Designing a minibinder against a tRNA pseudouridine synthase

How does a small helical protein grip a surface crowded with negative charge? This site on a tRNA pseudouridine synthase from Chloroflexota mixes acidic loops with a few nonpolar side chains on strands. Water solvates acidic groups well, so a binder that covers them must compensate for the water it displaces.

Target sequence: MTGQDRYRATIEYDGTDFLGFQIQARGRTVQGEIEKTLQQVTQSSVRLDGAGRTDTGVHATGQVIAFNVKWKHSLTDLQRALNANLPDDIVISDLKL

Starting binder sequence: MSQRELDEVKDRRLRALLLEILREAKAEGYDIAPRDEVFDRRLGLFMKKHRDVLIDLMERGDRASLRRMVVEAQGRYMAEVRARQQ

A model of the two together, with the target as the first chain:
């Protein structure tokens, strides 16, 4: 049995305190926070596929992300767990397979 | 009324209530951000992130819990602002 499914979601964030979306060698990024949260919630290392990139301080209201992870509970449970552990400046919505 | 329309009414009522709570807290001396585009964006994120809990609290009339949640979120935001200025 395969261990992973592919998920897609929409993110919204206030970019004020991020260096941007994409992980860099140093600094706080949106991708970094989401991947850290995915690790915390799913207990596995997860890499995001991002649809777009934003520069330092840029906000997003509908950026699409995708990732592969093993999750044996509902979509609602995953979205709630992610939102409960994400910082105040990021929200995930519309999580689907 | 459709479920979408009912949800929209609840969202508008929740936002209005939270803004009223924040105005009261600001008048009492709590550290509340000035009302601007960033404030509105952060309030929107807060409402989306915690929607089910906030709607339930509003419908139960638990204003104290709503106040605690939104004032604490403002406190965390204001701490971020201060950290940027050091």
């Amino acid at each position: 049995m395969t261990g992973q499914d592919r998920y897609r979601a929409t993110i919204e964030y206030d970019g004020t305190d991020f260096l941007g979306f994409q992980i860099q060698a140093r600094g706080r990024t949106v991708q970094g926070e989401i991947e850290k949260t995915l690790q915390q919630v799913t207990q596995s290392s997860v890499r995001l596929d991002g649809a777009g990139r934003t520069d330092t301080g840029v906000h997003a209201t509908g950026q699409v992300i995708a990732f592969n992870v093993k999750w044996k509970h509902s979509l609602t449970d995953l979205q709630r767990a992610l939102n409960a552990n994400l910082p105040d400046d990021i929200v995930i919505s519309d999580l689907k397979l | 009324m459709s479920q979408r329309e009912l949800d929209e009414v609840k969202d508008r009522r929740l936002r209005a209530l939270l803004l009223e709570i924040l105005r009261e807290a600001k008048a009492e001396g709590y550290d509340i951000a000035p009302r601007d585009e960033v404030f509105d964006r952060r309030l929107g994120l807060f409402m989306k992130k915690h929607r089910d809990v906030l709607i339930d609290l509003m419908e139960r009339g638990d204003r104290a819990s709503l106040r605690r949640m939104v004032v604490e979120a403002q406190g965390r935001y204001m701490a971020e602002v201060r950290a940027r200025q050091q």

All structures here are computed rather than measured, so every effect on binding is a prediction too. Each variant is built on the best design so far, called the template, and compared with it. Substitutions always belong to the binder.

1. Problem: Is the variant with p.Arg41His and p.Arg84Tyr a gain, a loss or neutral for predicted binding? Solution: A large loss. In the template, Arg41 on helix 2 lies against target Asp14 and hydrogen-bonds to target His59, while Arg84 on helix 3 forms a salt bridge with target Asp17. The variant has no reliable placement on the target. Removing two positive charges beside these acids is a plausible cause, though their shares cannot be separated.

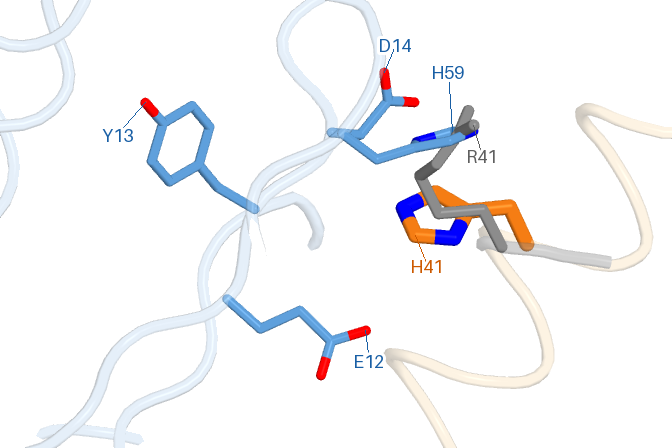
The p.Arg41His site with target Asp14 and His59; close-ups show the old side chain in gray, the new in orange and target residues in blue. The close-ups each come from a single predicted structure, whose polar contacts are dashed; the text counts only contacts that most of the models share.

2. Problem: Do p.Leu45Ile, p.Lys48Phe and p.Lys49Asn tighten or loosen the modelled complex? Solution: They loosen it greatly. On the template's helix 2, Leu45 nestles among target Glu12, Tyr13, Asp14, Asp89 and Val91, Lys48 pairs with target Glu12, and Lys49 hydrogen-bonds to the target backbone at Leu86, Pro87 and Ile90. No convincing complex emerges, perhaps because isoleucine branches differently, phenylalanine lacks charge and asparagine lacks reach.

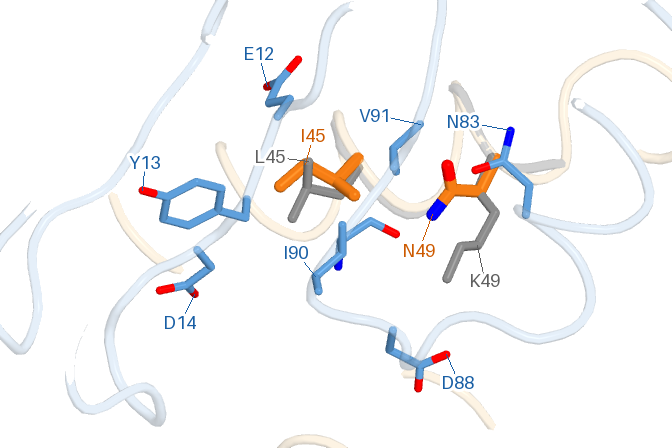
Substitutions p.Lys49Asn and p.Leu45Ile, overlaid on the template complex, with target Tyr13, Asn83, Ile90 and Val91.

3. Problem: May I ask whether p.Val38Phe, p.Arg42Phe and p.Leu45Asp reduce the binder's predicted hold? Solution: Yes, severely. Along the template's helix 2, Val38 grazes target Asp14 and Arg42 forms a salt bridge with it. The variant cannot be positioned with confidence. It removes a cation and puts an acid in place of Leu45, among target acids, so repulsion probably contributes.

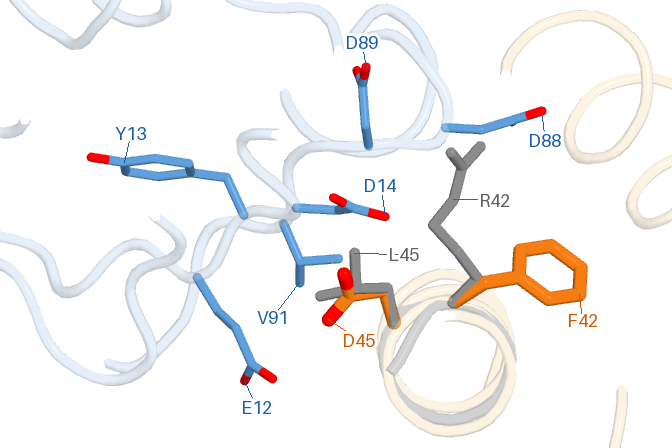
Substitutions p.Leu45Asp and p.Arg42Phe, overlaid on the template complex, with target Glu12, Asp14 and Asp89.

4. Problem: Is p.Arg42Gly with p.Lys49Gln expected to be affinity-enhancing, affinity-reducing or affinity-neutral? Solution: Strongly affinity-reducing in the model, which finds no dependable fit. Glycine deletes the side chain that meets target Asp14 and Asp89, and can destabilize a helix. Glutamine still donates hydrogen bonds, but lacks the charge that presumably draws binder Lys49 toward the target's backbone carbonyls.

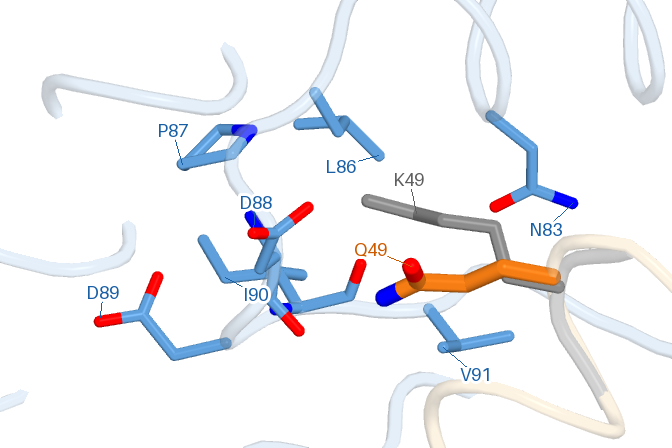
Substitution p.Lys49Gln, overlaid on the template complex, with target Leu86, Pro87 and Ile90.

5. Problem: Do p.Lys48Ala and p.Glu80Arg improve on the template's predicted binding? Solution: No, the variant is about on par, and the template stays. Binder Glu80 sits near target Asp17, Asp88 and Asp89. Arginine there bridges to Asp17 and Asp89, but also approaches the positive target Arg28. Meanwhile Ala48 gives up the salt bridge to target Glu12, and binder Arg41 and Arg42 lose some packing. The gains and losses may cancel.

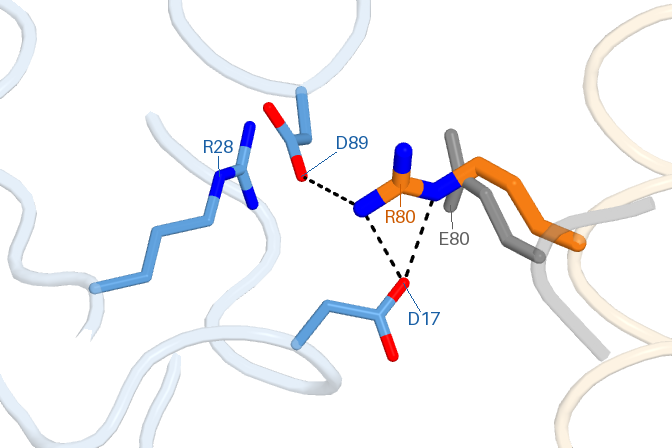
Substitution p.Glu80Arg with target Asp17, Arg28 and Asp89.

6. Problem: Would you label p.Ala16Glu with p.Ala73Trp a gain, a loss or neutral? Solution: A predicted gain, and this variant becomes the template. Neither alanine keeps contact with the target, nor does the new Glu16 on helix 1. Trp73 on helix 3 just brushes target Asp88, and binder Lys48 now rests against target Val91. The extra packing may help, but it is a thin explanation.

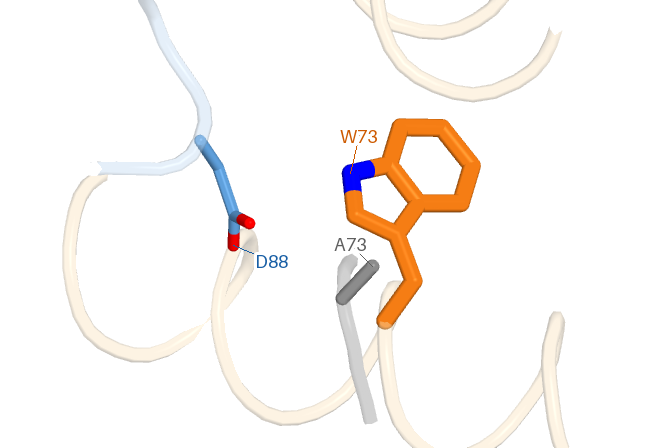
Substitution p.Ala73Trp with target Asp88.

7. Problem: In the model, do p.Val71Leu and p.Ala83Arg tighten or loosen the complex? Solution: They tighten it, and both are carried forward. These helix 3 positions make no lasting contact with the target before or after, so contacts do not explain the result. Better internal packing or longer-range attraction to the acidic site is conceivable.

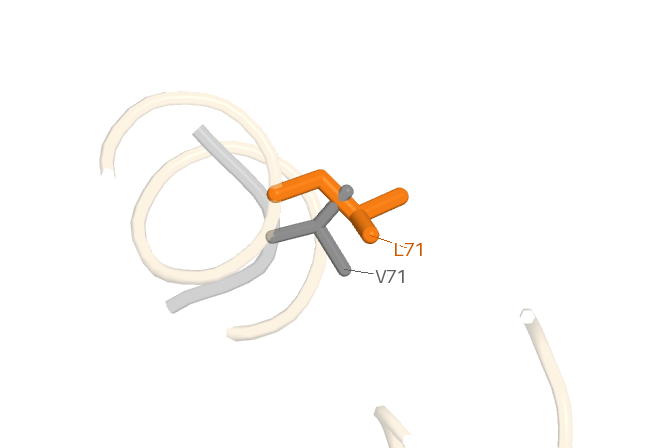
Substitution p.Val71Leu, with no target residue near enough to draw.

8. Problem: Do p.Val38Ile and p.Arg41Trp reduce how well the binder holds on? Solution: Yes, the predicted hold is reduced. Ile38, like valine, only skims the target. Trp41 lies against target Tyr13, Asp14 and His59, but lacks the template arginine's salt bridge to Asp14 and hydrogen bond to His59. Binder Arg42 gains a bridge to that aspartate while binder Leu45 loses touch with it. Aromatic packing seems an incomplete replacement for the polar bonds.

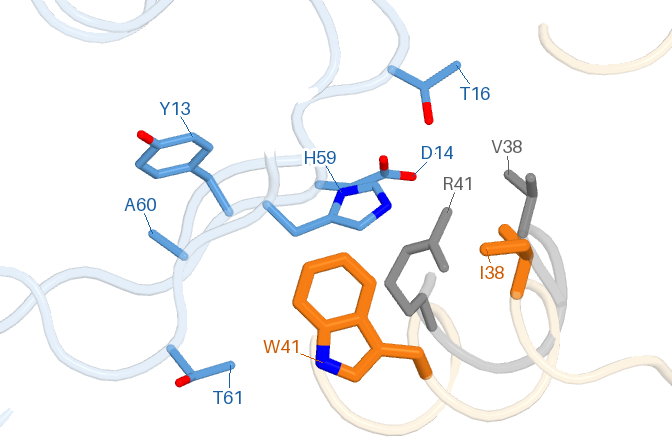
Substitutions p.Arg41Trp and p.Val38Ile with target Tyr13, Asp14 and His59.

9. Problem: How would you categorise the effect of p.Arg41Lys and p.Arg76Val on computed affinity? Solution: Strongly reducing. The binder docks differently, with Lys41 leaving target Asp14 and His59 for the target backbone at Asn83, Pro87 and Ile90. Val76 on helix 3 loses arginine's salt bridge to target Asp88. Charge alone may be insufficient at position 41, but the change at 76 could also be responsible.

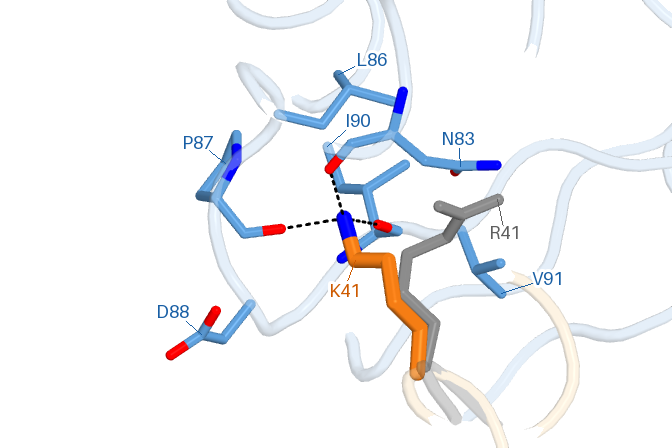
Substitution p.Arg41Lys, with the two binders superimposed, beside target Asn83, Pro87 and Ile90.

10. Problem: Is the variant with p.Asp7Glu and p.Arg60Ala an improvement? Solution: No, its predicted binding is about level, and it is not kept. Position 7 on helix 1 and position 60 on helix 2 do not steadily engage the target in either design. Apparently not every binder arginine matters.

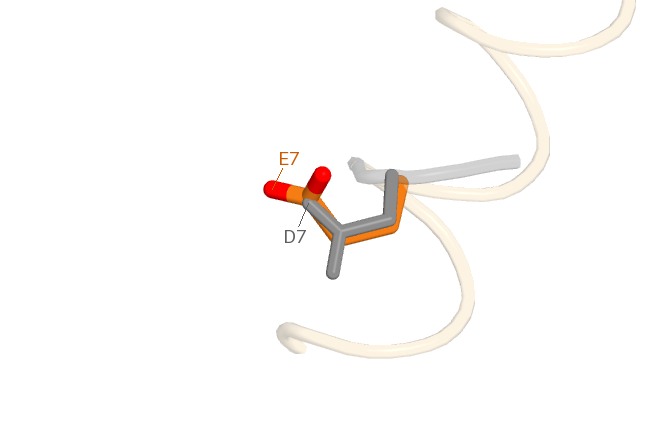
Substitution p.Asp7Glu, with no target residue close enough to show.

11. Problem: Do p.Leu45Gly, p.Arg76Leu and p.Arg84Lys amount to a gain, a loss or neither? Solution: A large predicted loss, with no trustworthy bound arrangement. Glycine removes the side chain that covers target Tyr13 and Val91, and leucine cannot form a salt bridge with target Asp88. Lysine preserves the charge that pairs with target Asp17, so it looks the mildest change, though none is tested alone.

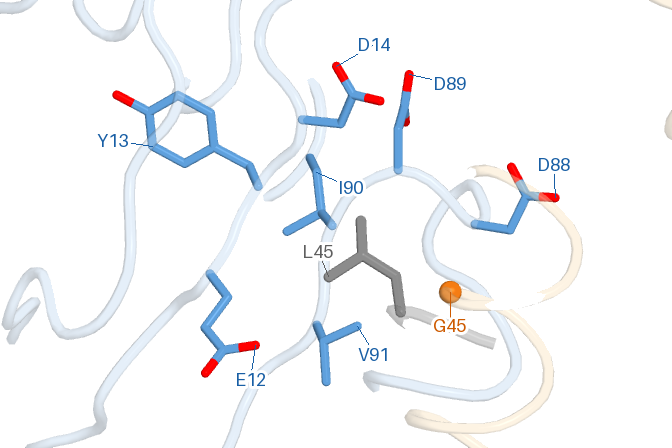
Substitution p.Leu45Gly with target Glu12, Tyr13, Asp89 and Val91.

12. Problem: Is the modelled complex tighter or looser with p.Arg41Tyr and p.Arg42Lys? Solution: Much looser. Tyr41 still touches target Asp14 and His59, without arginine's polar bonds. Lys42 bridges to target Asp14 but gives up packing across target Asp14, Asp88 and Asp89, and binder Leu45 loses much of its seat. Even a new bridge from binder Arg83 to target Asp17 does not compensate, suggesting that arginine's broad guanidinium group helps position helix 2.

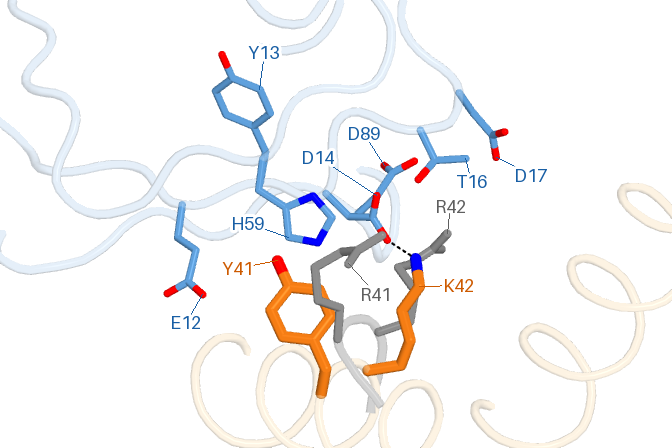
Substitutions p.Arg41Tyr and p.Arg42Lys with target Asp14, His59 and Asp89.

13. Problem: Would you expect p.Leu45Glu and p.Glu80Arg to reduce the hold? Solution: The predicted hold falls sharply, and the binder's placement becomes uncertain. Arginine at 80 is tolerated in variant 5, albeit in a different background, so suspicion falls on Glu45. It would bring a carboxylate into leucine's place between target Glu12, Asp14 and Asp89.

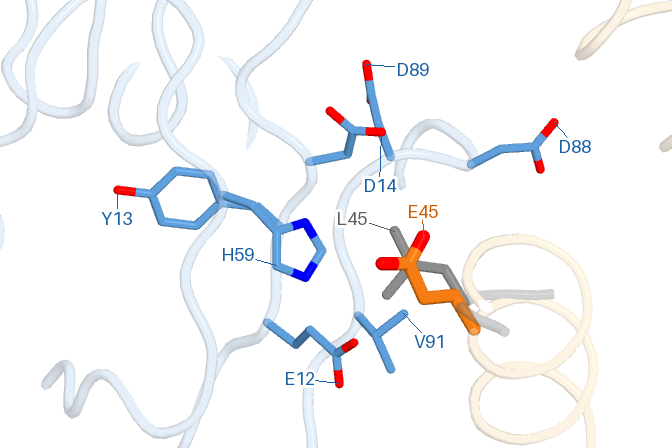
Substitution p.Leu45Glu with target Glu12, Asp14 and Asp89.

14. Problem: Do p.Lys49Tyr and p.Glu80Asn enhance, reduce or preserve predicted affinity? Solution: They reduce it greatly. The binder shifts to another arrangement, where Tyr49 meets target His59 and Asn80 hydrogen-bonds to target Thr10 and Gly62, away from its former acidic neighbours. Lysine's bonds to the target backbone at Asn83, Leu86, Pro87 and Ile90 are gone, and a bulky neutral ring probably cannot reproduce them.

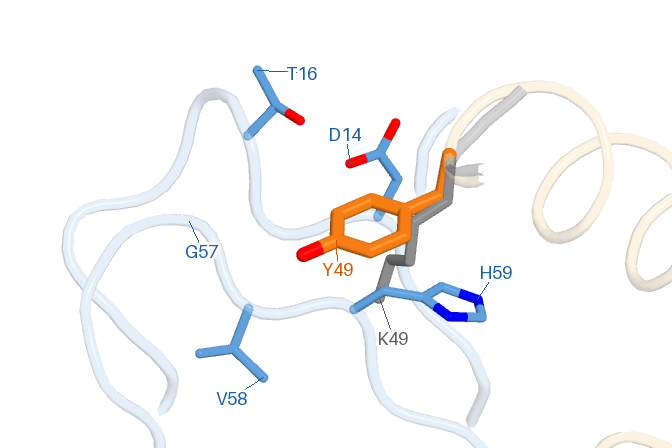
Substitution p.Lys49Tyr, with the two binders superimposed, beside target Asp14, Val58 and His59.

15. Problem: Does the variant with p.Arg42Ser and p.Arg84Glu improve on the template? Solution: No, predicted binding takes a long step backward, and no well-defined complex results. Serine is probably too short to span target Asp14, Asp88 and Asp89 as Arg42 does, while glutamate would turn the attraction to target Asp17 into repulsion.

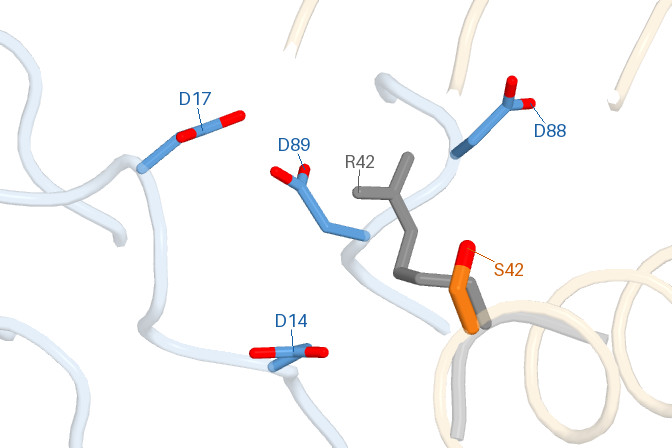
Substitution p.Arg42Ser with target Asp14, Asp88 and Asp89.

16. Problem: Which label suits p.Lys48Met with p.Arg76Asn: gain, loss or neutral? Solution: A large loss in predicted binding. Met48 lies against target Glu12 and Val91, and Asn76 has glancing contact with target Asp88, but the salt bridges to both acids disappear. Variant 5 tolerates losing Lys48, which hints that Arg76 matters more, although that variant also gains bridges elsewhere.

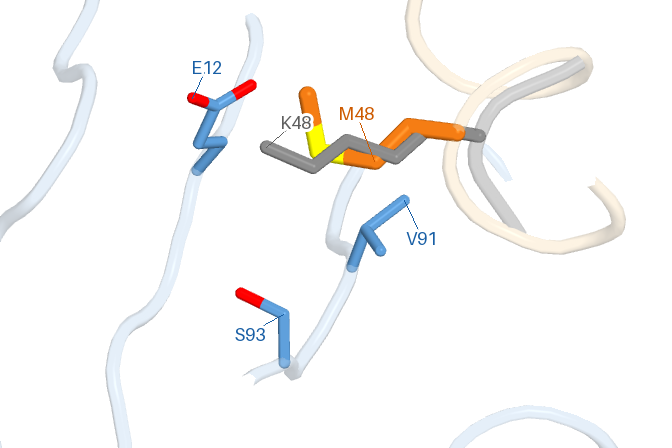
Substitution p.Lys48Met with target Glu12, Val91 and Ser93.

17. Problem: Do p.Val38Lys, p.Asp40Glu and p.His50Phe tighten or loosen the computed complex? Solution: They tighten it, and all three helix 2 substitutions enter the template. Where valine only grazes target Asp14 and Thr16, Lys38 forms a salt bridge with the first and a hydrogen bond with the second. Glu40 makes no persistent contact, and Phe50 lightly touches target Asn83. Lysine is the likeliest contributor, but no variant isolates it.

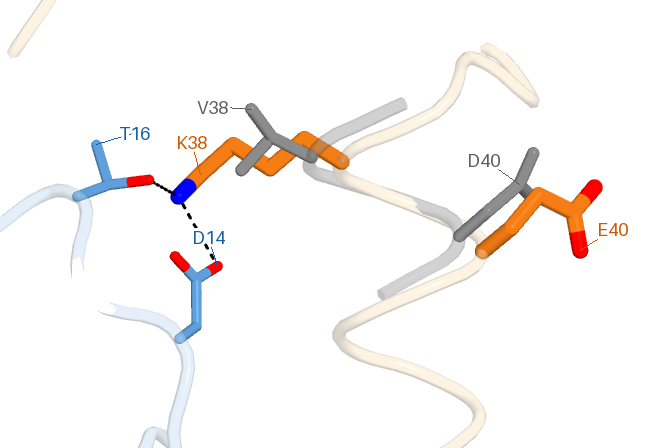
Substitutions p.Val38Lys and p.Asp40Glu with target Asp14 and Thr16.

18. Problem: May I ask whether p.Glu28Asp and p.Ala64Glu reduce the hold? Solution: No, the predicted hold is essentially unaffected, and the template stays. Position 28 on helix 1 and position 64 on helix 3 lack sustained target contact before and after, which fits the result.

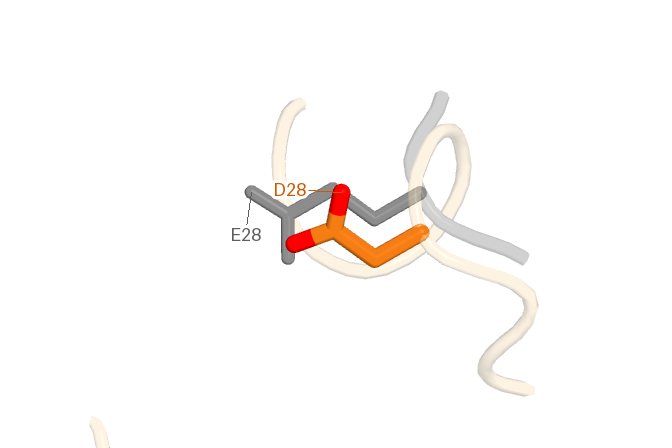
Substitution p.Glu28Asp, with no target residue within drawing range.

The best design overall is variant 17, predicted to bind far better than the start. It carries p.Ala16Glu, p.Val38Lys, p.Asp40Glu, p.His50Phe, p.Val71Leu, p.Ala73Trp and p.Ala83Arg.

Final binder sequence: MSQRELDEVKDRRLRELLLEILREAKAEGYDIAPRDEKFERRLGLFMKKFRDVLIDLMERGDRASLRRMVLEWQGRYMAEVRRRQQ

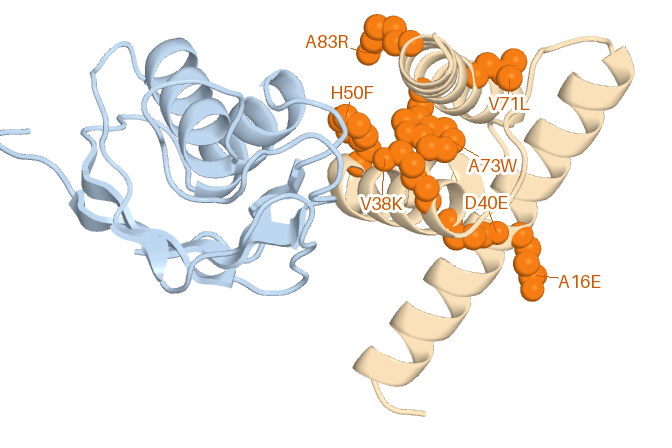
The whole final complex, with the target in pale blue, the binder in pale orange and side chains that differ from the start as orange spheres.

What, then, does this target want? The predictions favor long, positively charged side chains around one nonpolar anchor. On binder helix 2, that anchor is Leu45, set against target Tyr13, Val91 and the surrounding acids. Binder Arg41 bonds to target Asp14 and His59, binder Arg42 spans the acidic loops, and binder Lys49 reaches the target backbone from Asn83 to Ile90. Further salt bridges join binder Lys38, Lys48, Arg76 and Arg84 to target Asp14, Glu12, Asp88 and Asp17, respectively.

The predictions disfavor variants that put an acid or glycine at binder position 45, reverse the charge at 84, or replace Arg41, Arg42, Lys49 or Arg76, even with lysine at 41 or 42. Because substitutions always come in groups here, each of these preferences is an inference. Every predicted gain leaves the main contact residues in place and changes positions that previously have little or no contact with the target.